Scientist: The target is a sulfotransferase domain-containing protein from an archaeon, and we start from an 89-residue minibinder.
Target sequence: MNKYQYPIMSTYESRMNSMPIFISFCRTGTHLLKFLLENCFDTHGLSSGVQRKYNSYMWFHEHDIHCLMPIFNKVLYLYRNPVEVISSFVYVEKRKELNKNYSIKEIMIVLTNLYKKQLEKYLINYPNEVVSIRYERLLKGYDEFQIACNYFNVDIDRQKFNDVYRIATKEKVIESVNHFSGFYGKFLLSNEYEEYKINFKKKYTNIINDIIFENNKFSQFFK
Starting binder: MTELEKRLKYLNALKDKLNLDRLMLSEETIDSKDPKIKAAMAELVRRFKILNSSLRKAKGKATQAEYDEMVRQYNEAEKAKENVKKAMQ

The two are predicted to dock like this:
Amino acid sequence: MNKYQYPIMSTYESRMNSMPIFISFCRTGTHLLKFLLENCFDTHGLSSGVQRKYNSYMWFHEHDIHCLMPIFNKVLYLYRNPVEVISSFVYVEKRKELNKNYSIKEIMIVLTNLYKKQLEKYLINYPNEVVSIRYERLLKGYDEFQIACNYFNVDIDRQKFNDVYRIATKEKVIESVNHFSGFYGKFLLSNEYEEYKINFKKKYTNIINDIIFENNKFSQFFK
Amino acid sequence: MTELEKRLKYLNALKDKLNLDRLMLSEETIDSKDPKIKAAMAELVRRFKILNSSLRKAKGKATQAEYDEMVRQYNEAEKAKENVKKAMQ
């Protein structure tokens, strides 16, 4: 099996047009899926905006928060429970020193609307093939991961997956990312963050769900 | 903390403010079909990613030359933000 099926791309547009495309909103478990893919496939993915470190990459990842990416022939799409996505994303944005001009509620509404638009783009309105992975099912194990394997045309047996999954602790996944971004995600292991999430969910779960599920288009994707 | 480290910390805070401004503008313009607005938003996103990547690589420490380049990148991203606002008018 060729672990590096795609040549080094010279331009952004060339990368997007010739590699498998992986799309996910922020805070949807991208780093877990990346960890599983890279360690099971013995390869690397290239994230948008990250400097190249390797001679070749097996996929291109983009968050597409703004729904500005073109329509690709085929997309791997990772999504997660909206309340979990938005609580995490609001925490990351609100803890920054100069974001005092916006309340938690304002940030929550904006991010919820952006996530809703992306869910509509990739789960409802995408004109081409979308292979979707649900984070909560990925946490349950191999069966959801195998959907991603099929997207890449790679066969990973259950034992290989279980060996990699056993070491994919939250701390290990965060460590694997931090050499790219410095201090990424350690605050997400804190007691302060856990207390924040409890309070946030009490206040905003209904509002977030009302926005996301307003027209019933998405409910079956989150069962 | 050195003077450059203090300046870099402040520049990171400015980048965080710009990031939130970018998210607010994105939500405000996400339904627009105007190609000028879409192009301006794409340029803001591109400029922000360049700045953010540079600040991540620095990890809180930079030479004067590296810092000066990140200031230039910040100014270009701020200009791109203002260009989105102009396109919306």
């Amino acid at each position: 099996m060729n672990k590096y099926q795609y040549p080094i791309m010279s331009t952004y547009e060339s990368r997007m047009n010739s590699m498998p495309i992986f799309i996910s909103f922020c805070r949807t478990g991208t780093h877990l899926l990346k960890f599983l893919l890279e360690n099971c496939f013995d390869t690397h993915g290239l994230s948008s905006g990250v400097q190249r470190k390797y001679n070749s990459y097996m996929w291109f990842h983009e968050h597409d928060i703004h729904c500005l990416m073109p329509i690709f022939n085929k997309v791997l799409y990772l999504y997660r429970n909206p309340v979990e996505v938005i609580s995490s994303f609001v925490y990351v944005e609100k803890r920054k020193e100069l974001n005092k001009n916006y309340s938690i509620k304002e940030i929550m509404i904006v991010l919820t609307n952006l996530y809703k638009k992306q869910l509509e783009k990739y789960l409802i309105n995408y004109p081409n093939e979308v292979v979707s992975i649900r984070y909560e099912r990925l946490l349950k194990g191999y069966d959801e991961f195998q959907i991603a394997c099929n997207y890449f045309n790679v066969d990973i047996d259950r034992q290989k997956f279980n060996d990699v999954y056993r070491i994919a602790t939250k701390e290990k996944v965060i460590e694997s990312v931090n050499h790219f971004s410095g201090f990424y995600g350690k605050f997400l292991l804190s007691n302060e963050y856990e207390e924040y999430k409890i309070n946030f969910k009490k206040k905003y779960t209904n509002i977030i769900n009302d926005i996301i599920f307003e027209n019933n288009k998405f409910s079956q994707f989150f069962k | 903390m050195t003077e450059l480290e203090k300046r870099l910390k402040y520049l990171n805070a400015l980048k965080d403010k710009l990031n939130l401004d970018r998210l607010m503008l994105s939500e405000e313009t996400i339904d627009s079909k105007d190609p000028k607005i879409k192009a301006a938003m794409a340029e803001l996103v591109r400029r922000f990613k360049i700045l953010n990547s540079s600040l991540r690589k620095a990890k809180g420490k930079a030479t004067q030359a590296e810092y000066d380049e990140m200031v230039r990148q910040y100014n270009e991203a701020e200009k791109a933000k203002e260009n989105v606002k102009k396109a919306m008018q």
Every structure here, and every gain, loss or lack of change, is a computed estimate and not a measurement. The first round puts glutamine in place of Lys57, in the binder's helix 2. How does it fare?

Colleague: This replacement is predicted to be beneficial, so it becomes the running best. Lys57 hydrogen-bonds to the target's Gln51 and lies against it; Gln57 rests on the target's Tyr4 instead. Elsewhere, binder Leu20 gains contact with target Glu93, while binder Leu23 loses target Phe89. Perhaps the shorter, uncharged side chain settles more easily here, but the contacts alone don't settle it.

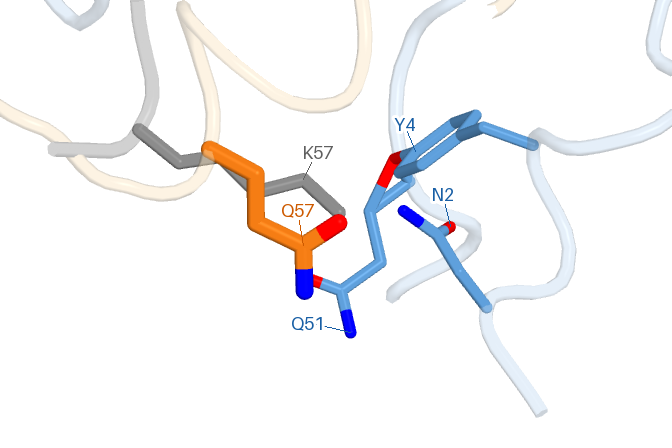
Glutamine in place of Lys57, with the old side chain in gray, the new one in orange and the target's Asn2, Tyr4 and Gln51 in blue. Each close-up shows one of several predicted models, with close polar atoms joined by dashes; the discussion ignores those that don't recur across predictions.

Scientist: Next is glutamate in place of Leu20, in the binder's helix 1. What does that do?

Colleague: It is predicted to be strongly deleterious, and the running best stands. Leu20 lies against the target's Glu93 and Tyr102. With glutamate, the model gives no pose it can trust, so there are no new contacts to read. A likely reason is charge: the replacement gives up a greasy side chain and sets a negative one near the target's own Glu93.

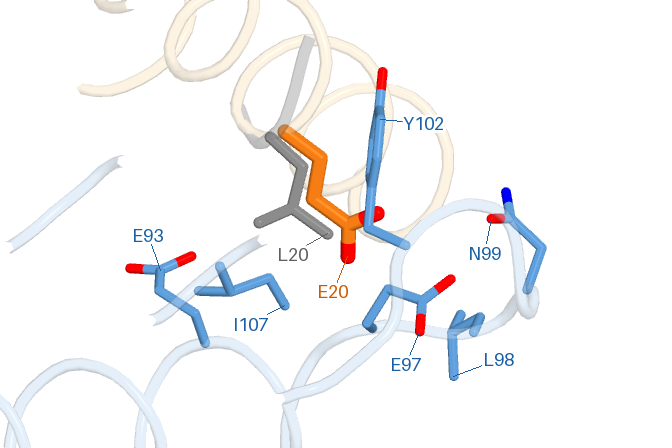
Glutamate in place of Leu20, laid onto the earlier design's pose, with the target's Glu93, Leu98, Asn99, Tyr102 and Ile107 among the residues drawn.

Scientist: The following round makes two replacements in helix 1: histidine in place of Ser26 and alanine in place of Glu27. Where does the pair land?

Colleague: Together they are predicted to be strongly deleterious, so neither is kept. Ser26 hydrogen-bonds to the target's His66. His26 still reaches that residue, now bonding to its backbone, and also touches the target's Leu114. Glu27 hydrogen-bonds to the target's Asn113 and lies against Val110, Asn113 and Leu114; Ala27 keeps only Val110. The binder also shifts in its pose. Alanine is too small and nonpolar to replace what glutamate does, which may matter, but the round cannot divide the blame.

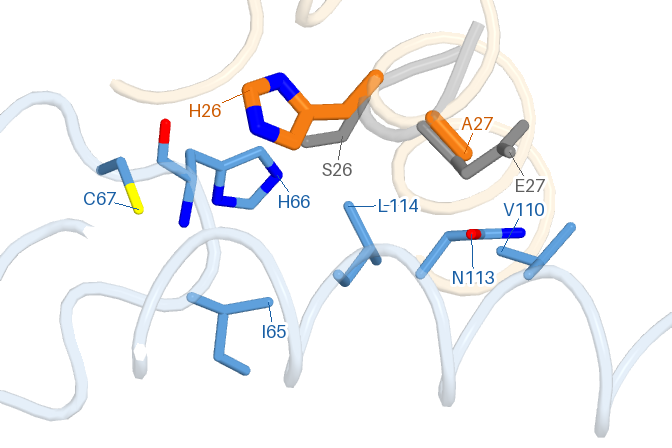
Histidine in place of Ser26 and alanine in place of Glu27, with the target's Ile65, His66, Cys67, Val110, Asn113 and Leu114.

Scientist: Now a subtle one: isoleucine in place of Leu23, also in helix 1. Both are greasy and equal in size. Does the swap matter?

Colleague: Yes; it is predicted to be strongly deleterious, and Leu23 stays. Leu23 rests on the target's Glu93 and Leu111. Ile23 only grazes its neighbors, among them Phe89, Glu93 and Leu111, and the pose shifts. Binder Asn19 loses its hydrogen bond to target Glu93, and binder Met24 loses target Ile107. Since polarity and size are unchanged, I infer that the shape of the side chain matters here.

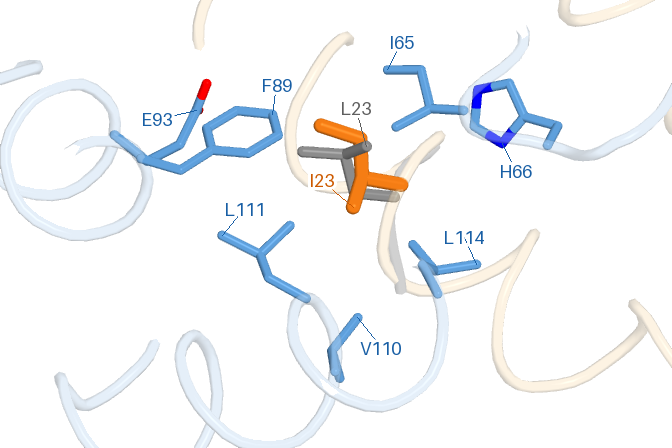
Isoleucine in place of Leu23, with the target's Phe89, Glu93, Val110, Leu111 and Leu114 among the residues drawn.

Scientist: This round returns to position 20, with histidine in place of Leu20, and adds arginine in place of Asp31, in the loop after helix 1. What is the prediction?

Colleague: The pair is predicted to be strongly deleterious, and the running best is unchanged. Before the edits, Leu20 lies against the target's Glu93 and Tyr102, and Asp31 forms a salt bridge with the target's Lys117. Afterwards neither position has a trustworthy pose. Histidine is more polar than leucine, and glutamate has already failed at position 20, so that site is a suspect. Still, the effect of Arg31 is not isolated.

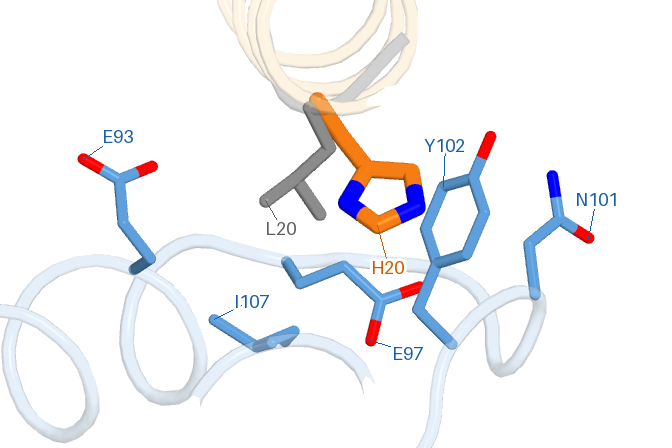
Histidine in place of Leu20, laid onto the earlier design's pose, with the target's Glu93, Glu97, Asn101, Tyr102 and Ile107.

Scientist: What about lysine in place of Leu23?

Colleague: Strongly deleterious, according to the prediction, so leucine remains. Leu23 touches the target's Glu93 and Leu111, and the lysine version has no dependable pose to compare. One might hope for a charge pairing with Glu93, but the model shows none. My inference is that the lost greasy contact is not repaid.

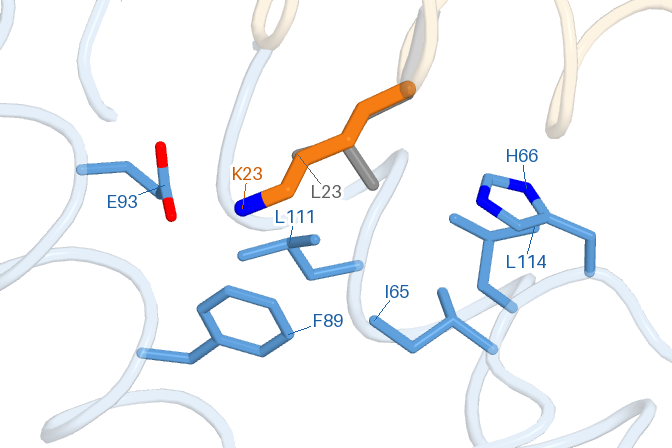
Lysine in place of Leu23, laid onto the earlier design's pose, with the target's Phe89, Glu93, Leu111 and Leu114 among the residues drawn.

Scientist: Another double: lysine in place of Ile30, in the loop after helix 1, and proline in place of Glu69, in helix 3. How do they do?

Colleague: This combination is predicted to be strongly deleterious, and neither replacement is carried forward. Ile30 lies against the target's Cys67 and Lys117, whereas Lys30 has only a faint contact with Asn113. Position 69 touches no target residue before or after. Nearby, binder Asp31 loses its salt bridge to target Lys117, and Ser26 and Glu27 lose some of their contacts. Lysine brings positive charge towards Lys117, and proline tends to disrupt helices; either could be the cause.

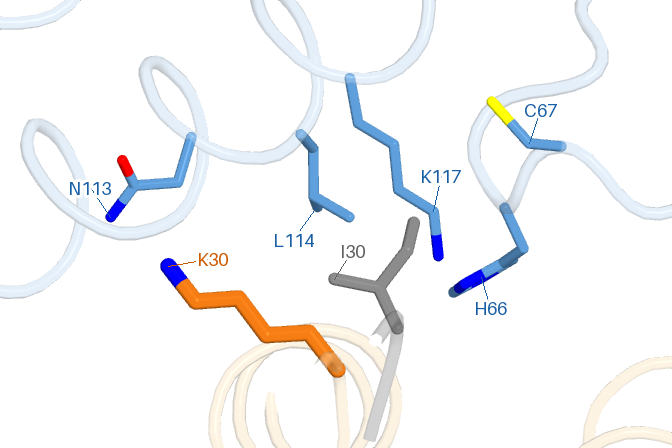
Lysine in place of Ile30, with the target's His66, Cys67, Asn113, Leu114 and Lys117.

Scientist: Position 23 again, this time asparagine in place of Leu23. What happens?

Colleague: The replacement is predicted to be strongly deleterious, leaving the running best as it was. Leu23 contacts the target's Glu93 and Leu111; Asn23 touches Leu114 instead, and the pose shifts. Binder Lys17 gains target Leu98, but binder Leu20 loses Glu93 and Met24 loses Ile107. A small polar side chain is probably a poor substitute for leucine beside greasy target residues.

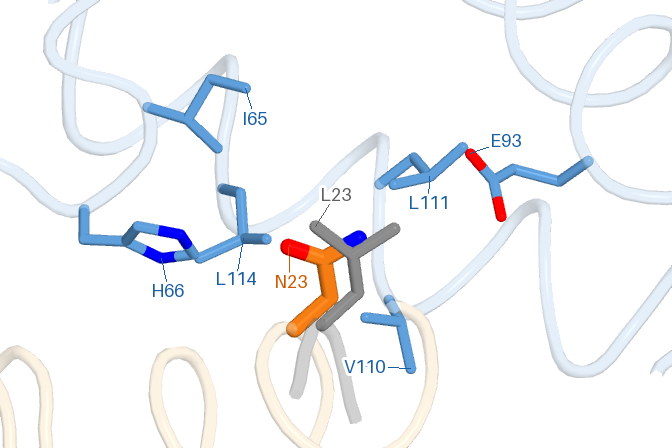
Asparagine in place of Leu23, with the target's His66, Glu93, Val110, Leu111 and Leu114 among the residues drawn.

Scientist: Then leucine in place of Ser54, in helix 2. Does it change anything?

Colleague: It is predicted to be beneficial, and Leu54 joins Gln57 in the running best. Neither Ser54 nor Leu54 has a steady contact with the target. Around them, binder Lys17 gains target Leu98 and binder Leu23 gains Phe89 and Leu114, while Leu20 loses Glu93 and Met24 loses Ile107. These mixed changes, some distance from the edit, don't explain the gain.

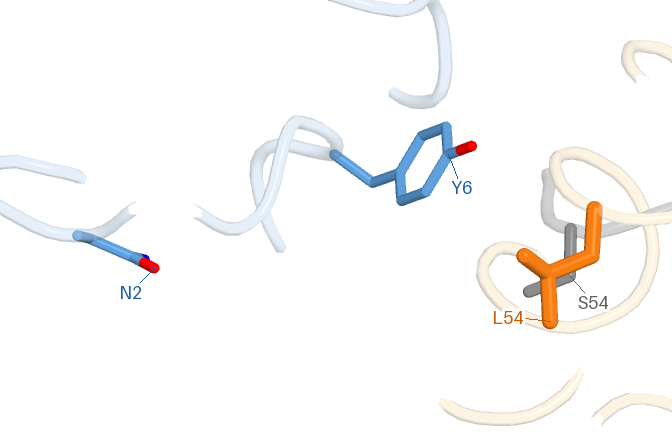
Leucine in place of Ser54, with the target's Asn2 and Tyr6.

Scientist: Moving to a binder loop, glycine in place of Lys59. What is its effect?

Colleague: Neutral, by prediction, so Lys59 stays. It has only a slight contact with the target's His179, and Gly59 has none. Binder Arg56 gains contact with target Phe180. Little was held at position 59, so little seems to be lost.

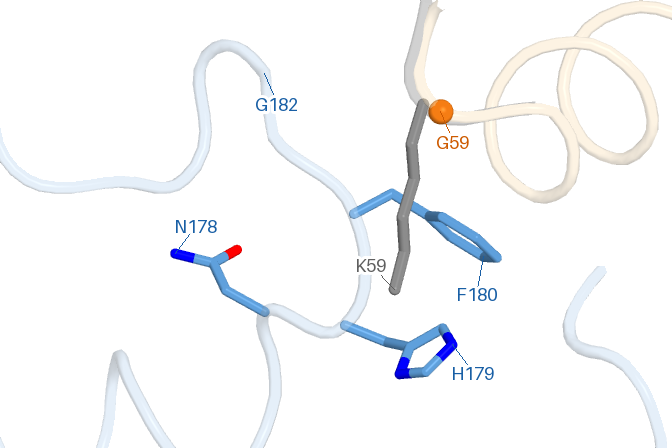
Glycine in place of Lys59, with the target's Asn178, His179, Phe180 and Gly182.

Scientist: Back in helix 1, tyrosine in place of Met24. How is that scored?

Colleague: The change is predicted to be strongly deleterious, and Met24 is retained. Methionine lies against the target's Tyr102 and Val110, while the tyrosine version has no reliable pose. Tyrosine is bulkier and rigid where methionine is slim and flexible, so it may simply not fit.

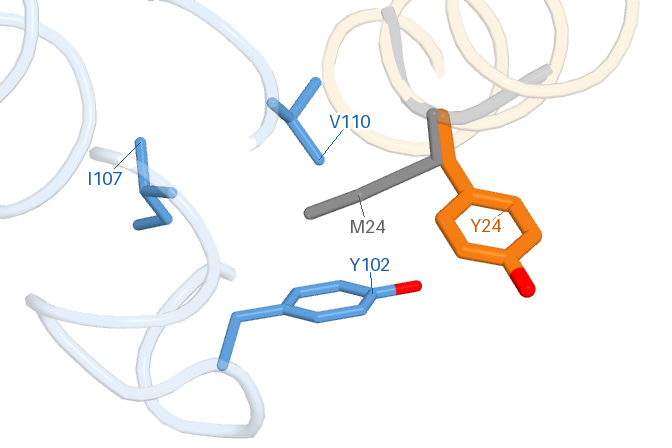
Tyrosine in place of Met24, laid onto the earlier design's pose, with the target's Tyr102, Ile107 and Val110.

Scientist: Now glutamine in place of Met24, together with lysine in place of Gln57, which restores the starting residue there. What does the pair do?

Colleague: Both together are predicted to be strongly deleterious, so Met24 and Gln57 remain. Met24 rests on the target's Tyr102 and Val110, and Gln57 now has just a light contact with Gln51. No dependable pose survives at either position. Glutamine puts a polar group where methionine offers a greasy one, a plausible cause, but reverting position 57 may contribute.

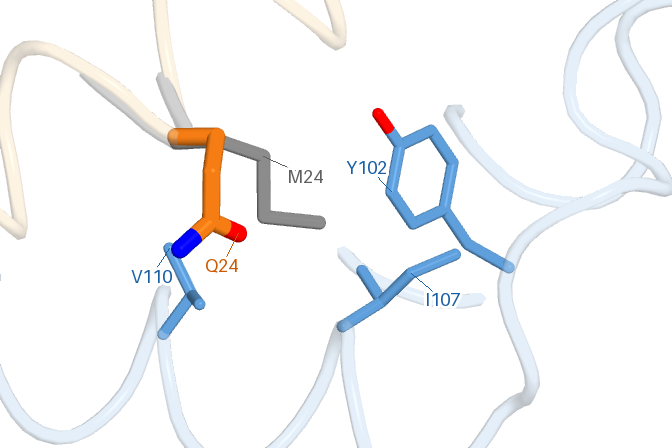
Glutamine in place of Met24, laid onto the earlier design's pose, with the target's Tyr102, Ile107 and Val110.

Scientist: Aspartate in place of Glu27 keeps the charge and shortens the side chain. What follows?

Colleague: That is predicted to be strongly deleterious, and Glu27 is kept. Glutamate hydrogen-bonds to the target's Asn113 and lies against Val110, Asn113 and Leu114. Asp27 retains Val110 alone. Binder Met24 gains target Ile107 and binder Val45 gains Leu68, but Lys17 loses Leu98 and Leu23 loses Phe89. As the charge is the same, length is the likely issue.

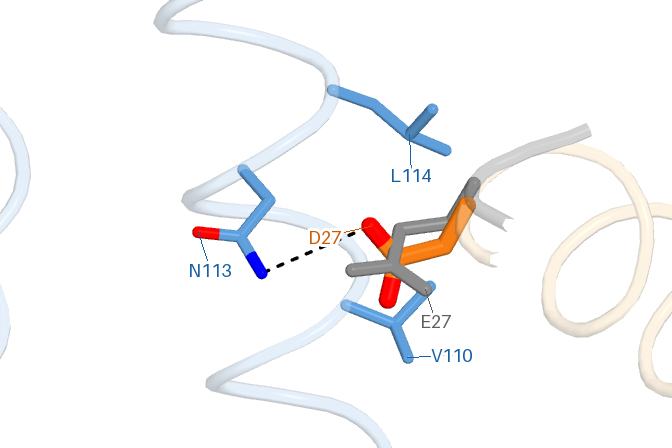
Aspartate in place of Glu27, with the target's Val110, Asn113 and Leu114.

Scientist: The next round pairs lysine in place of Arg22 with isoleucine in place of Met24, both in helix 1. Where does it come out?

Colleague: The pair is predicted to be beneficial, and both replacements enter the running best. Lys22 keeps arginine's hydrogen bond and contact with the target's His66. Ile24 keeps methionine's contacts with Tyr102 and Val110. Binder Asn19 loses its hydrogen bond to target Glu93. Both swaps conserve character, positive for positive and greasy for greasy, which may be why the interface holds. What produces the gain, and which replacement supplies it, isn't clear.

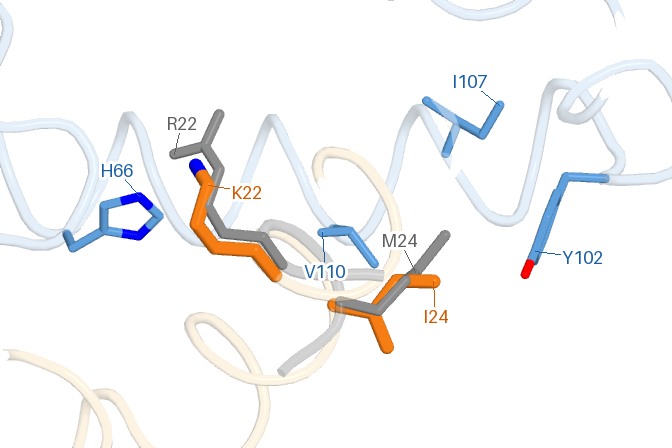
Lysine in place of Arg22 and isoleucine in place of Met24, with the target's His66, Tyr102, Ile107 and Val110.

Scientist: In helix 3, valine in place of Ala65?

Colleague: Predicted to be neutral, so alanine stays. Neither side chain has a steady contact with the target, which fits the lack of effect.

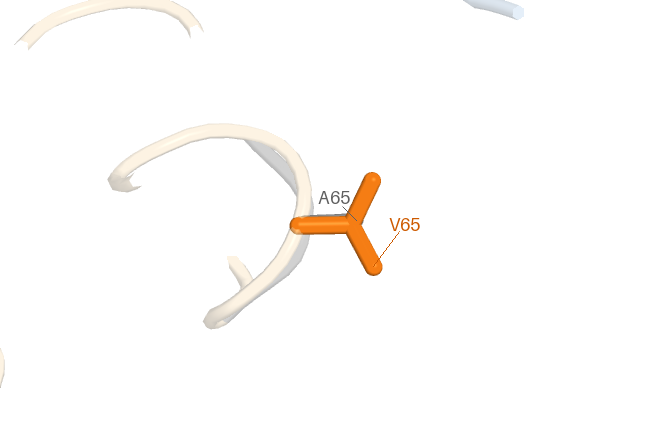
Valine in place of Ala65, with no target residue close enough to be drawn.

Scientist: And glutamate in place of the same Ala65?

Colleague: Again the prediction is neutral, and the running best does not change. Glu65 touches the target no more than alanine does, so even a charge appears to go unnoticed here.

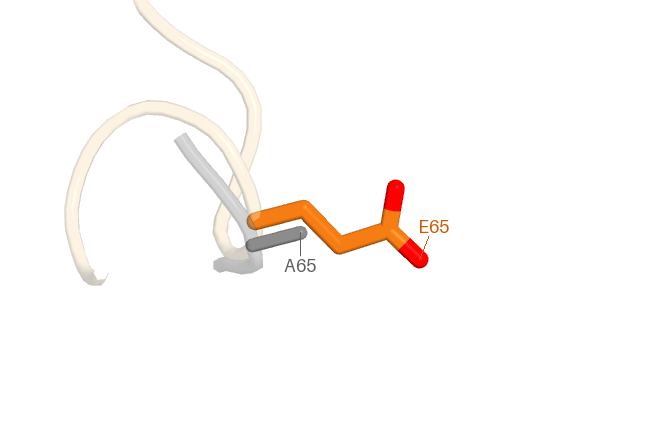
Glutamate in place of Ala65, with no target residue close enough to be drawn.

Scientist: Consider lysine in place of Asp31, in the loop, with lysine in place of Arg46, in helix 2. What is the outcome?

Colleague: Overall, the pair is predicted to be neutral and is not carried forward. Asp31 gives up its salt bridge with the target's Lys117, and Lys31 has no steady contact. Lys46 lightly touches the target's Met9, where Arg46 touched nothing, and binder Ser53 gains a hydrogen bond to the backbone of target Gly49. The salt bridge may be worth little, unless small gains elsewhere hide its loss.

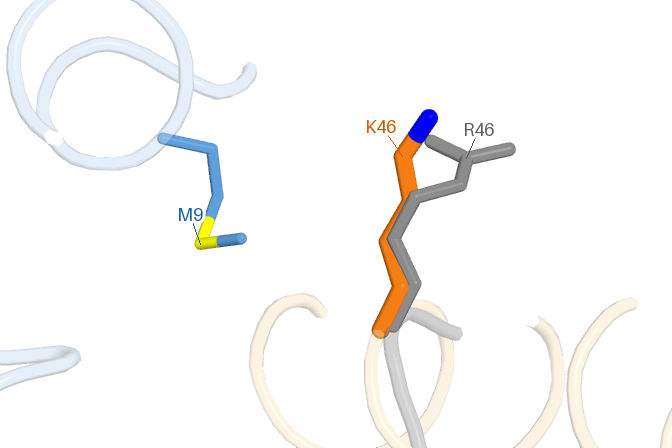
Lysine in place of Arg46, with the target's Met9.

Scientist: Next, arginine in place of Leu23, with threonine in place of Lys49, in helix 2. What does the model say?

Colleague: It calls the pair neutral, so neither is adopted. Arg23 keeps leucine's contacts with the target's Phe89 and Leu114 and adds a salt bridge with Glu93, though it also sits near the like-charged Lys96. Lys49 gives up a hydrogen bond to target Ser48 and a salt bridge with Glu62; Thr49 only brushes Gly49. Gains at one site may offset losses at the other, but that is an inference.

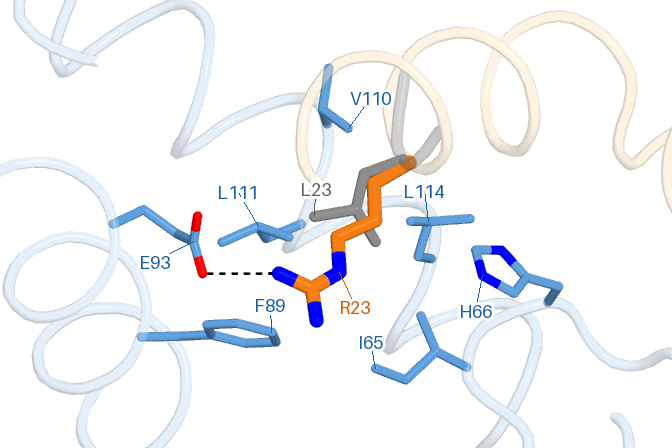
Arginine in place of Leu23, with the target's Phe89, Glu93, Val110, Leu111 and Leu114 among the residues drawn.

Scientist: Which design is the overall best, then?

Colleague: The one carrying Lys22, Ile24, Leu54 and Gln57, predicted to be far better than the start.
Final design: MTELEKRLKYLNALKDKLNLDKLILSEETIDSKDPKIKAAMAELVRRFKILNSLLRQAKGKATQAEYDEMVRQYNEAEKAKENVKKAMQ

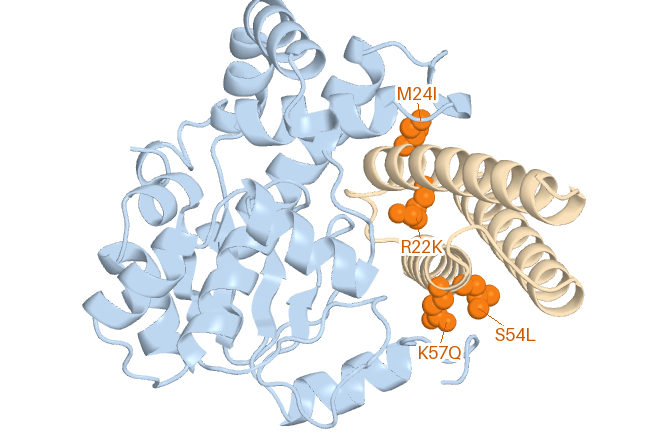
The whole final complex, with the target in pale blue, the binder in pale orange and the side chains that differ from the start as orange spheres.

Scientist: So what does this target want from a binder?

Colleague: The predictions favor a helix 1 with a greasy stripe. Position 20 calls for leucine, against the target's Asn99, Tyr102 and Ile107; glutamate fails there, as does histidine in a pair. Position 24 suits methionine or isoleucine against Tyr102 and Val110, and tyrosine or glutamine is best avoided. At position 23 leucine is the safe choice: isoleucine, asparagine and lysine all fail, while arginine is tolerated alongside Thr49.

Among polar positions, 27 wants glutamate's full length to reach Asn113 and Leu114. A positive side chain at 22 suits His66, and Ser26 also bonds there, though it was changed only alongside Glu27. Ile30 is worth keeping near Lys117, with the caveat that its lysine replacement came with a proline in helix 3.

Positions 59 and 65 look free to vary. The salt bridges from Asp31 and Lys49 seem less critical, but each was tested only in a pair. Leu54 helps without touching the target, so a residue away from the interface can still matter. Finally, Ala13, Leu14 and Lys17 meet the target's Leu98, and Asp21 bonds to Tyr102; none of these was varied, so their importance remains open.